# A Two-Helix Minibinder on a LuxR-Type DNA-Binding Domain

The target is an HTH luxR-type domain-containing protein from *Gordonibacter*; domains of this family typically bind DNA in bacterial transcription regulators. Its site poses a mixed chemical problem. A greasy patch of leucine, methionine and phenylalanine sits among acidic side chains, with a few lysines, a tyrosine and exposed backbone nearby. A binder must bury nonpolar surface while still satisfying charge and hydrogen bonds around it. All structures and outcomes here are computed: they are predicted changes in binding, and nothing was measured.

Target sequence: MSSKPSGEPKRADTPWRRTCRGIAELYKLSPRETEIFFLIAKGRNAEYVQQKLVISMHTAKTHIANIYHKLGVHSSQEMLSLIEMFREEDIKSQKQD

Starting design, an 83-residue minibinder: MSKKEKKEIKELIEILAEEIQALHQIAQAVKKKMRKIKKGKDAKSKDAKKILKILKKAKNALRKAMASLFKIIQKLKKILKNA

Two binder helices formed the starting interface. From helix 1, Ile20 packed on target Leu26, His24 met Tyr27, Gly72 and Leu82, and Lys31 paired with Glu78. From helix 2, Met66, Ala67 and Phe70 covered Phe86, while Lys77 paired with Glu25. Each variant below was compared with the reference, meaning the best design so far, and replaced it only if predicted to be better.

1. The first substitution was Ala27 to Val, in helix 1 of the binder. Ala27 had no steady contact with the target. Computed binding stayed about level, and the reference was kept. Val27 made no steady contact either, so the added methyl groups probably had nothing on the target to act on.

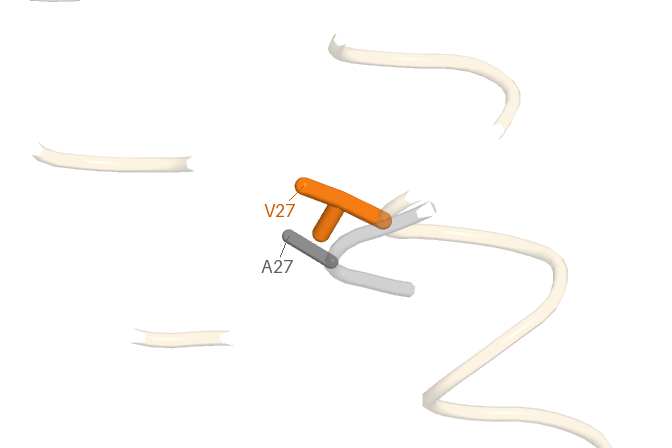
Close-up of Ala27 to Val, with the old side chain in gray and the new one in orange; no target residue is close enough to be drawn. In every panel, a dashed line is a polar contact in that particular model; only those that persist from model to model count as bonds in the text.

2. Lys75 to Ser was tried next, in helix 2, where the lysine only grazed target Ser93 and Asp97. Predicted affinity was essentially unchanged, and the reference stayed as it was. Ser75 kept a slight contact with Ser93 alone. The lysine's contacts were so light that there was probably little to lose.

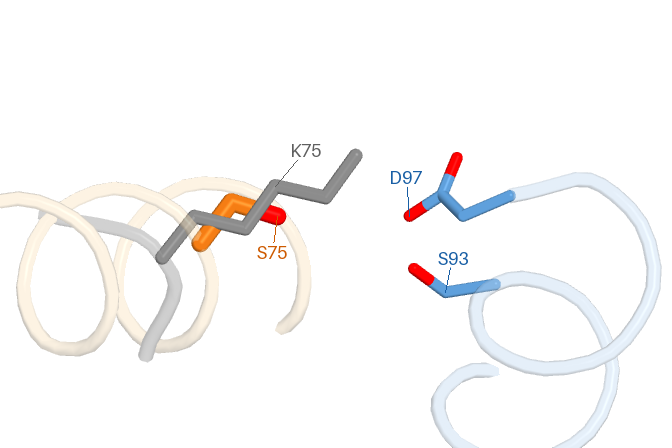
Close-up of Lys75 to Ser, with target residues Ser93 and Asp97 drawn.

3. Met66 to Gln changed a nonpolar side chain of helix 2 that packed on target Met85 and Phe86. The modelled interface improved, and this variant became the reference. Gln66 hydrogen-bonded to target Tyr27, a partner that a polar amide can serve and methionine cannot. The binder also shifted: His24 now bonded to the backbone of Lys70 and packed on Leu71, and Lys31 reached the backbone of Gly72. The gain may therefore not belong to the new side chain's contact alone.

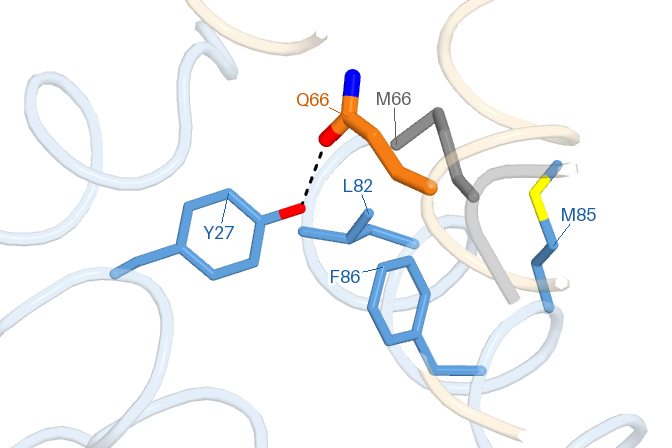
Close-up of Met66 to Gln, with target residues Tyr27, Leu82, Met85 and Phe86 drawn.

4. On the new reference, Lys59 was changed to Arg. This helix 2 lysine had no steady target contact. Predicted affinity decreased, and the variant was dropped, although Arg59 formed a salt bridge with target Glu78 and a hydrogen bond to the backbone of Gly72. Meanwhile the binder's Arg63 lost its hydrogen bond to Tyr27, which may have cost more than the new contacts returned.

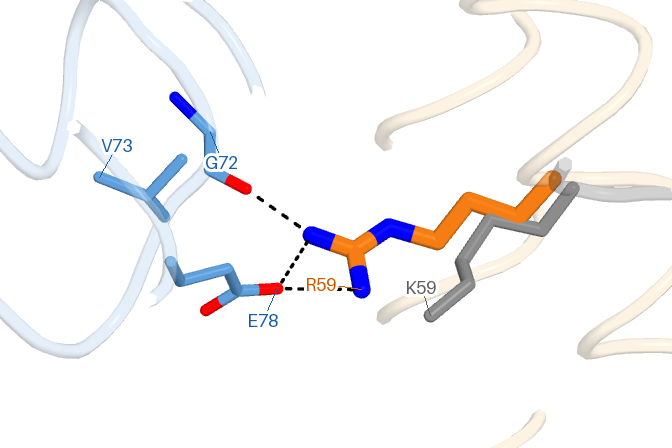
Close-up of Lys59 to Arg, with target residues Gly72, Val73 and Glu78 drawn.

5. Lys31 to Ala cut back a helix 1 side chain that bonded to the backbone of target Gly72 and to His74, and paired with Glu78. Computed binding went down sharply, so the reference stood. Ala31 touched nothing steadily. Lys59 took over the salt bridge with Glu78, but Arg63 again lost Tyr27. The likely reason is that alanine is too small to replace the lysine's several contacts.

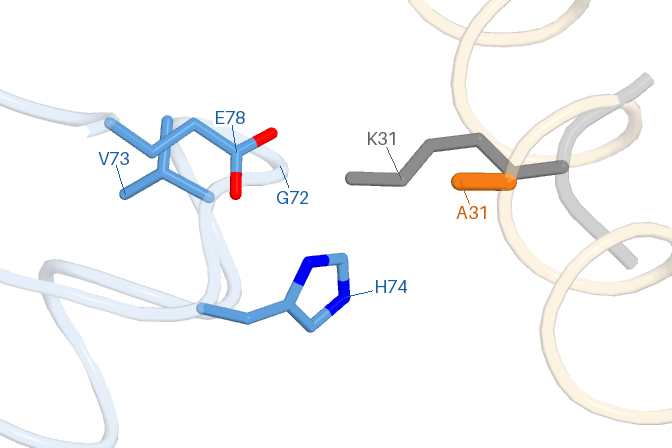
Close-up of Lys31 to Ala, with target residues Gly72, Val73, His74 and Glu78 drawn.

6. Two substitutions came together: Gln28 to Asn in helix 1, and Lys81 to His near the end of helix 2. Gln28 lightly touched target His69 and Gly72; Lys81 had no steady contact. The modelled interface deteriorated badly, and the pair was not carried forward. The model gave no dependable placement for the variant, so the contacts cannot say why, or which change mattered.

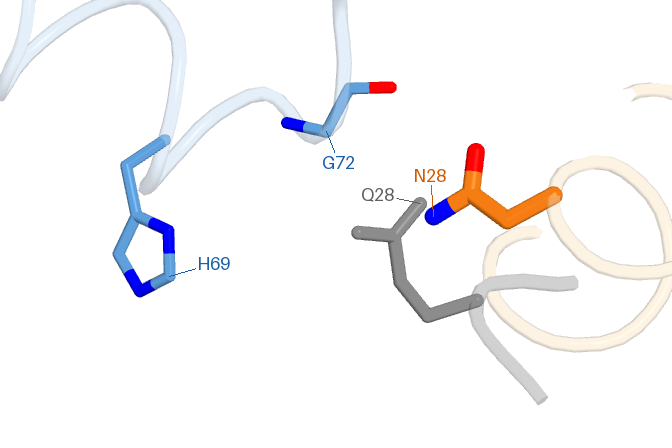
Close-up of Gln28 to Asn, with target residues His69 and Gly72 drawn.

7. Phe70 to Leu altered the helix 2 aromatic that packed on target Gly22, Leu26, Phe86 and Asp90. Predicted affinity fell by a large margin, leaving the reference in place. No reliable pose emerged. Leucine is nonpolar too, but smaller and without a ring, so it probably fills this part of the patch less well.

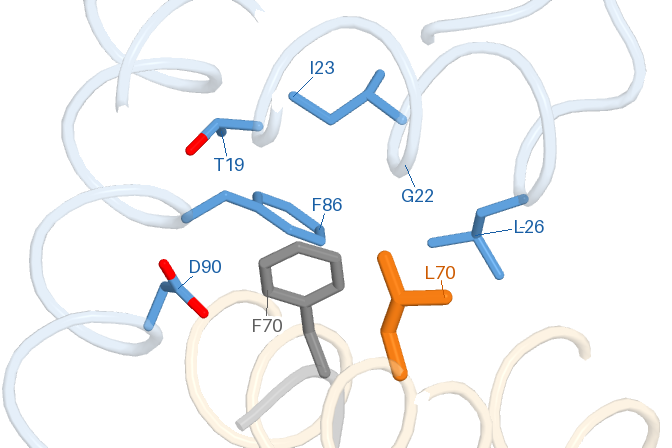
Close-up of Phe70 to Leu, with target residues Thr19, Gly22, Ile23, Leu26, Phe86 and Asp90 drawn.

8. Ile73 to Trp was paired with Lys75 to Asn, both in helix 2. Ile73 made slight contact with target Leu26, and Lys75 with Ser93. Computed binding dropped steeply, and the reference was retained. Trp73 did pack on Gly22, Glu25 and Leu26, but Asn75 held nothing, the binder shifted, and Lys31 lost Gly72 and His74. The large indole may have forced that shift, though the pairing leaves this unproven.

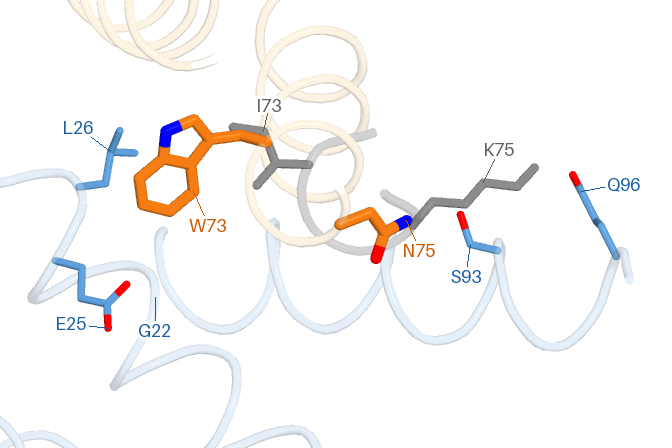
Close-up of Ile73 to Trp and Lys75 to Asn, with target residues Gly22, Glu25, Leu26, Ser93 and Gln96 drawn.

9. Arg63 to Phe replaced a central helix 2 side chain that hydrogen-bonded to target Tyr27 and to the backbone of Leu71 while packing on Leu82 and Met85. The modelled interface became far worse, and the arginine stayed. The variant's pose could not be trusted in detail. Phenylalanine could keep the packing but not the hydrogen bonds, a plausible reason for the loss.

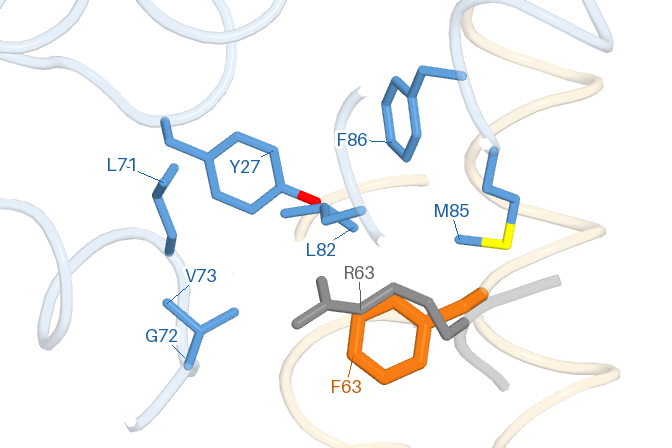
Close-up of Arg63 to Phe, with target residues Tyr27, Leu71, Gly72, Val73, Leu82, Met85 and Phe86 drawn.

10. Ile73 was then changed to Thr on its own. In the reference this isoleucine had only its light contact with target Leu26. Even so, predicted affinity decreased greatly, and the substitution was discarded. With no trustworthy pose, the contacts do not account for so large a drop; threonine's greater polarity beside a leucine may contribute.

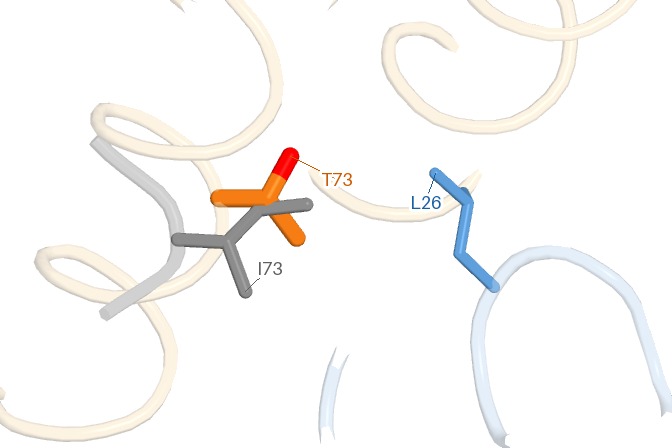
Close-up of Ile73 to Thr, with target residue Leu26 drawn.

11. Gln28 to Ser accompanied Phe70 to Asn. The glutamine skimmed target His69 and Gly72, while the phenylalanine packed on Gly22, Leu26, Phe86 and Asp90. Computed binding went down heavily, so neither change was kept. The model again settled on no clear pose. Placing a small polar amide where an aromatic ring met nonpolar residues probably hurt, but the share due to Ser28 is unknown.

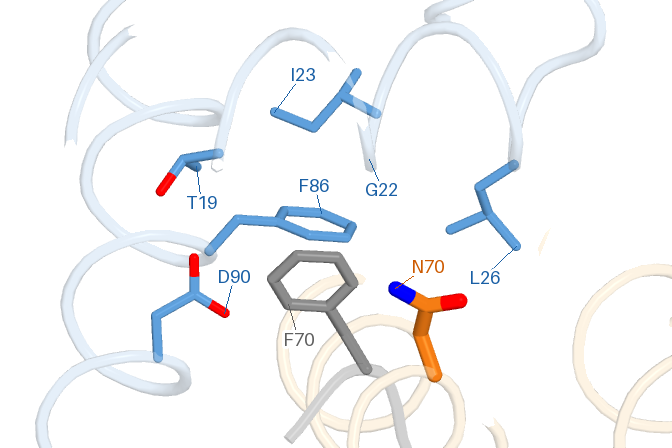
Close-up of Phe70 to Asn, with target residues Thr19, Gly22, Ile23, Leu26, Phe86 and Asp90 drawn.

12. Another pair joined Gln28 to Lys with Arg63 to Trp. Gln28 had its slight contacts with target His69 and Gly72; Arg63 bonded to Tyr27 and the Leu71 backbone and packed on Leu82 and Met85. The modelled interface deteriorated severely, and the reference was unchanged. Lys28 packed on Gly72, and Trp63 on Gly72 and Leu82, but the bonds of Arg63 were gone. So were binder contacts with Asp90 and Lys92. Losing arginine's hydrogen bonds is a likely factor, though the two changes cannot be separated.

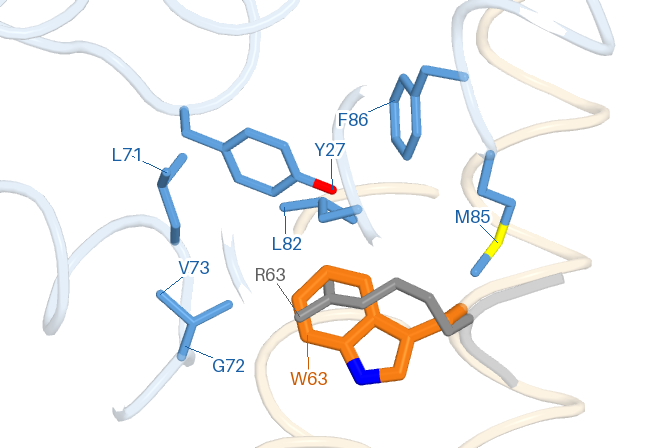
Close-up of Arg63 to Trp, with target residues Tyr27, Leu71, Gly72, Val73, Leu82, Met85 and Phe86 drawn.

13. His24 to Tyr, in helix 1, altered a side chain that packed on target Tyr27 and Leu71 and hydrogen-bonded to the backbone of Lys70. Predicted affinity went down by a wide margin, and histidine was kept. No confident placement was available to show what Tyr24 touched. Its larger ring may simply not fit where the smaller histidine did.

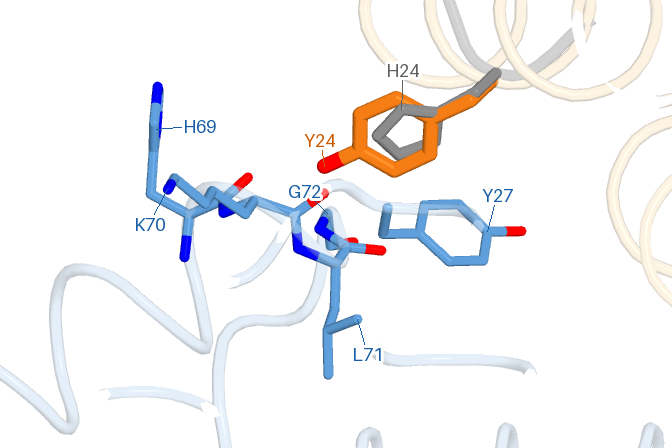
Close-up of His24 to Tyr, the variant laid onto the earlier design's pose, with target residues Tyr27, His69, Lys70, Leu71 and Gly72 drawn.

14. Gln21 to Lys was combined with Ala67 to Tyr. Gln21 hydrogen-bonded to the backbone of target Leu26, and Ala67 packed on Met85 and Phe86. Computed binding collapsed relative to the reference, which remained. Tyr67 gained broad contacts, including a hydrogen bond to Asp90, but Lys21 held nothing steadily. The binder shifted, and Ile20 and His24 lost contacts. The bulk of tyrosine probably drove the shift, though Lys21 may share the blame.

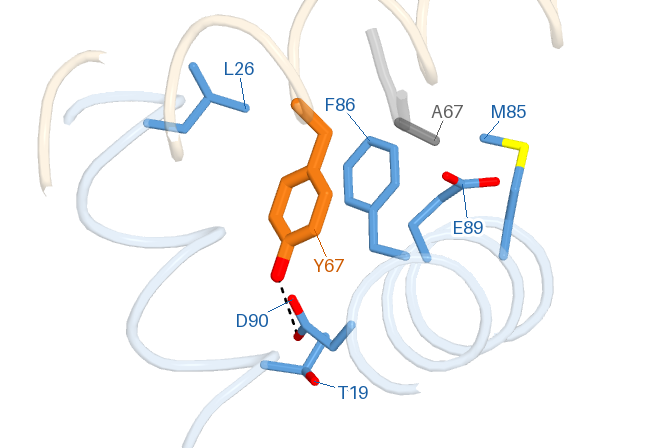
Close-up of Ala67 to Tyr, with target residues Thr19, Leu26, Met85, Phe86, Glu89 and Asp90 drawn.

15. Lys71 to His touched a helix 2 lysine that lay against target Glu89, Lys92 and Ser93. The modelled interface worsened greatly, and the change was rejected. The pose was too uncertain to read new contacts from. Histidine is shorter and usually uncharged near neutral pH, so it probably suits a neighbor like Glu89 less well.

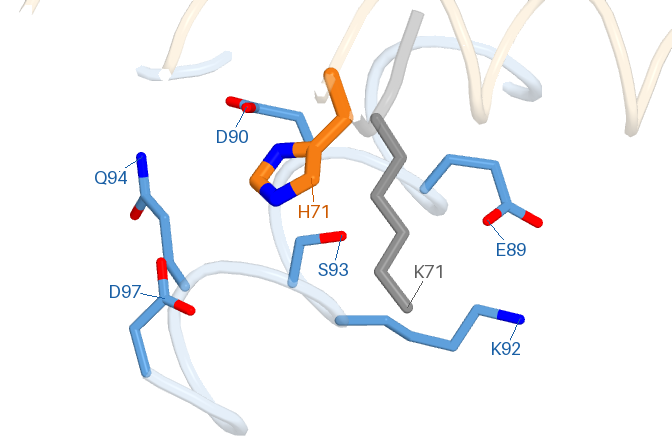
Close-up of Lys71 to His, with target residues Glu89, Asp90, Lys92, Ser93, Gln94 and Asp97 drawn.

16. Lys78 to Arg, late in helix 2, began from a hydrogen bond to the backbone of target Gln94. Predicted affinity increased, making this variant the new reference. Arg78 bonded to the backbone of Ser93 instead and packed on Gln94, and the binder's Gln74 now packed on Asp90. Arginine's larger side chain, able to bond and pack at once, is a likely reason.

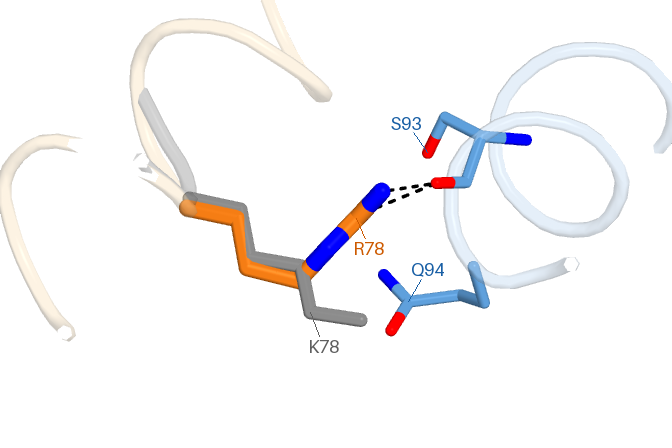
Close-up of Lys78 to Arg, with target residues Ser93 and Gln94 drawn.

17. Lys59 to Arg was tested again, now beside Arg78. The lysine still had no steady contact. Computed binding again went down, and the reference held. Arg59 paired with target Glu78, and Arg63 turned to Glu78 and the Gly72 backbone, giving up its bonds to Tyr27 and the Leu71 backbone. As before, that displacement may outweigh the added salt bridge.

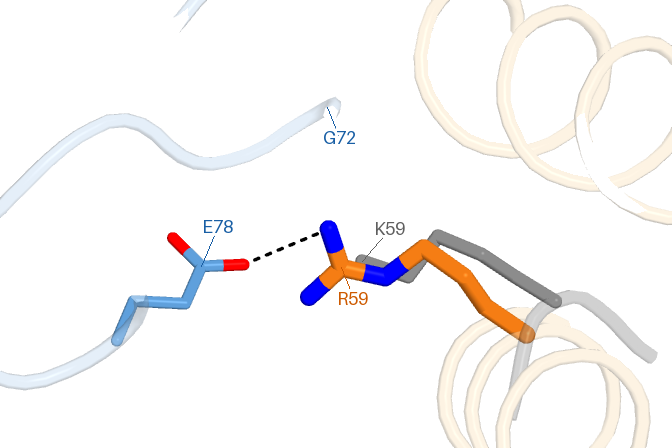
Close-up of Lys59 to Arg, with target residues Gly72 and Glu78 drawn.

18. Lys31 to Tyr came with Arg78 to Leu. Lys31 bonded to the backbone of target Gly72 and to His74, on which it also packed; Arg78 bonded to the Ser93 backbone and packed on Gln94. The modelled interface improved, and the double variant became the reference. Tyr31 still packed on His74, and Leu78 on Gln94, while Lys59 paired with Glu78 and Lys75 bonded to the backbone of Lys95. An aromatic ring suits packing on histidine, but the gain cannot be assigned to either substitution.

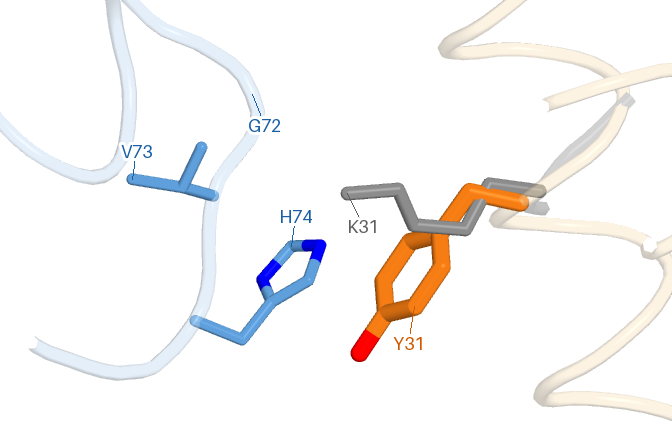
Close-up of Lys31 to Tyr, with target residues Gly72, Val73 and His74 drawn.

The last variant was the best overall, with predicted binding far better than that of the starting design. It differs from the start by Lys31 to Tyr, Met66 to Gln and Lys78 to Leu.

Final design: MSKKEKKEIKELIEILAEEIQALHQIAQAVYKKMRKIKKGKDAKSKDAKKILKILKKAKNALRKAQASLFKIIQKLKLILKNA

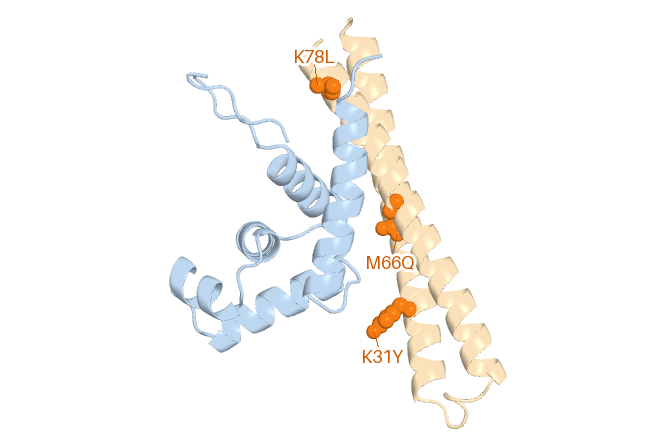
The whole final complex, with the target in pale blue, the binder in pale orange, and the side chains that differ from the start as orange spheres.

**What this target wants from a binder**

The predictions favor a nonpolar core edged by well-placed polar groups. Position 70 wants phenylalanine against target Gly22, Leu26 and Phe86; leucine alone fared much worse. Position 73 favors isoleucine, since threonine alone was costly and tryptophan failed in a pair. Position 63 wants arginine, which both packs and hydrogen-bonds, and position 66 favors glutamine, which reaches Tyr27. Histidine is preferred at 24 and lysine at 71.

At position 31 the side chain needs reach: alanine was far worse, while lysine and, in a pair, tyrosine served. Position 78 accepted arginine and then, in that same pair, leucine; both packed on Gln94. Small Ala67 and hydrogen-bonding Gln21 look worth keeping, as does Gln28, but they were changed only in pairs, so the evidence is weaker. Positions 27 and 75 tolerated one conservative and one polar change respectively, with little effect.

What the predictions advise against is adding bulk or charge for its own sake. Arginine at 59 gained a salt bridge with Glu78 twice and lost ground twice, as Arg63 let go of Tyr27. A new contact is worth having only if the existing ones survive it.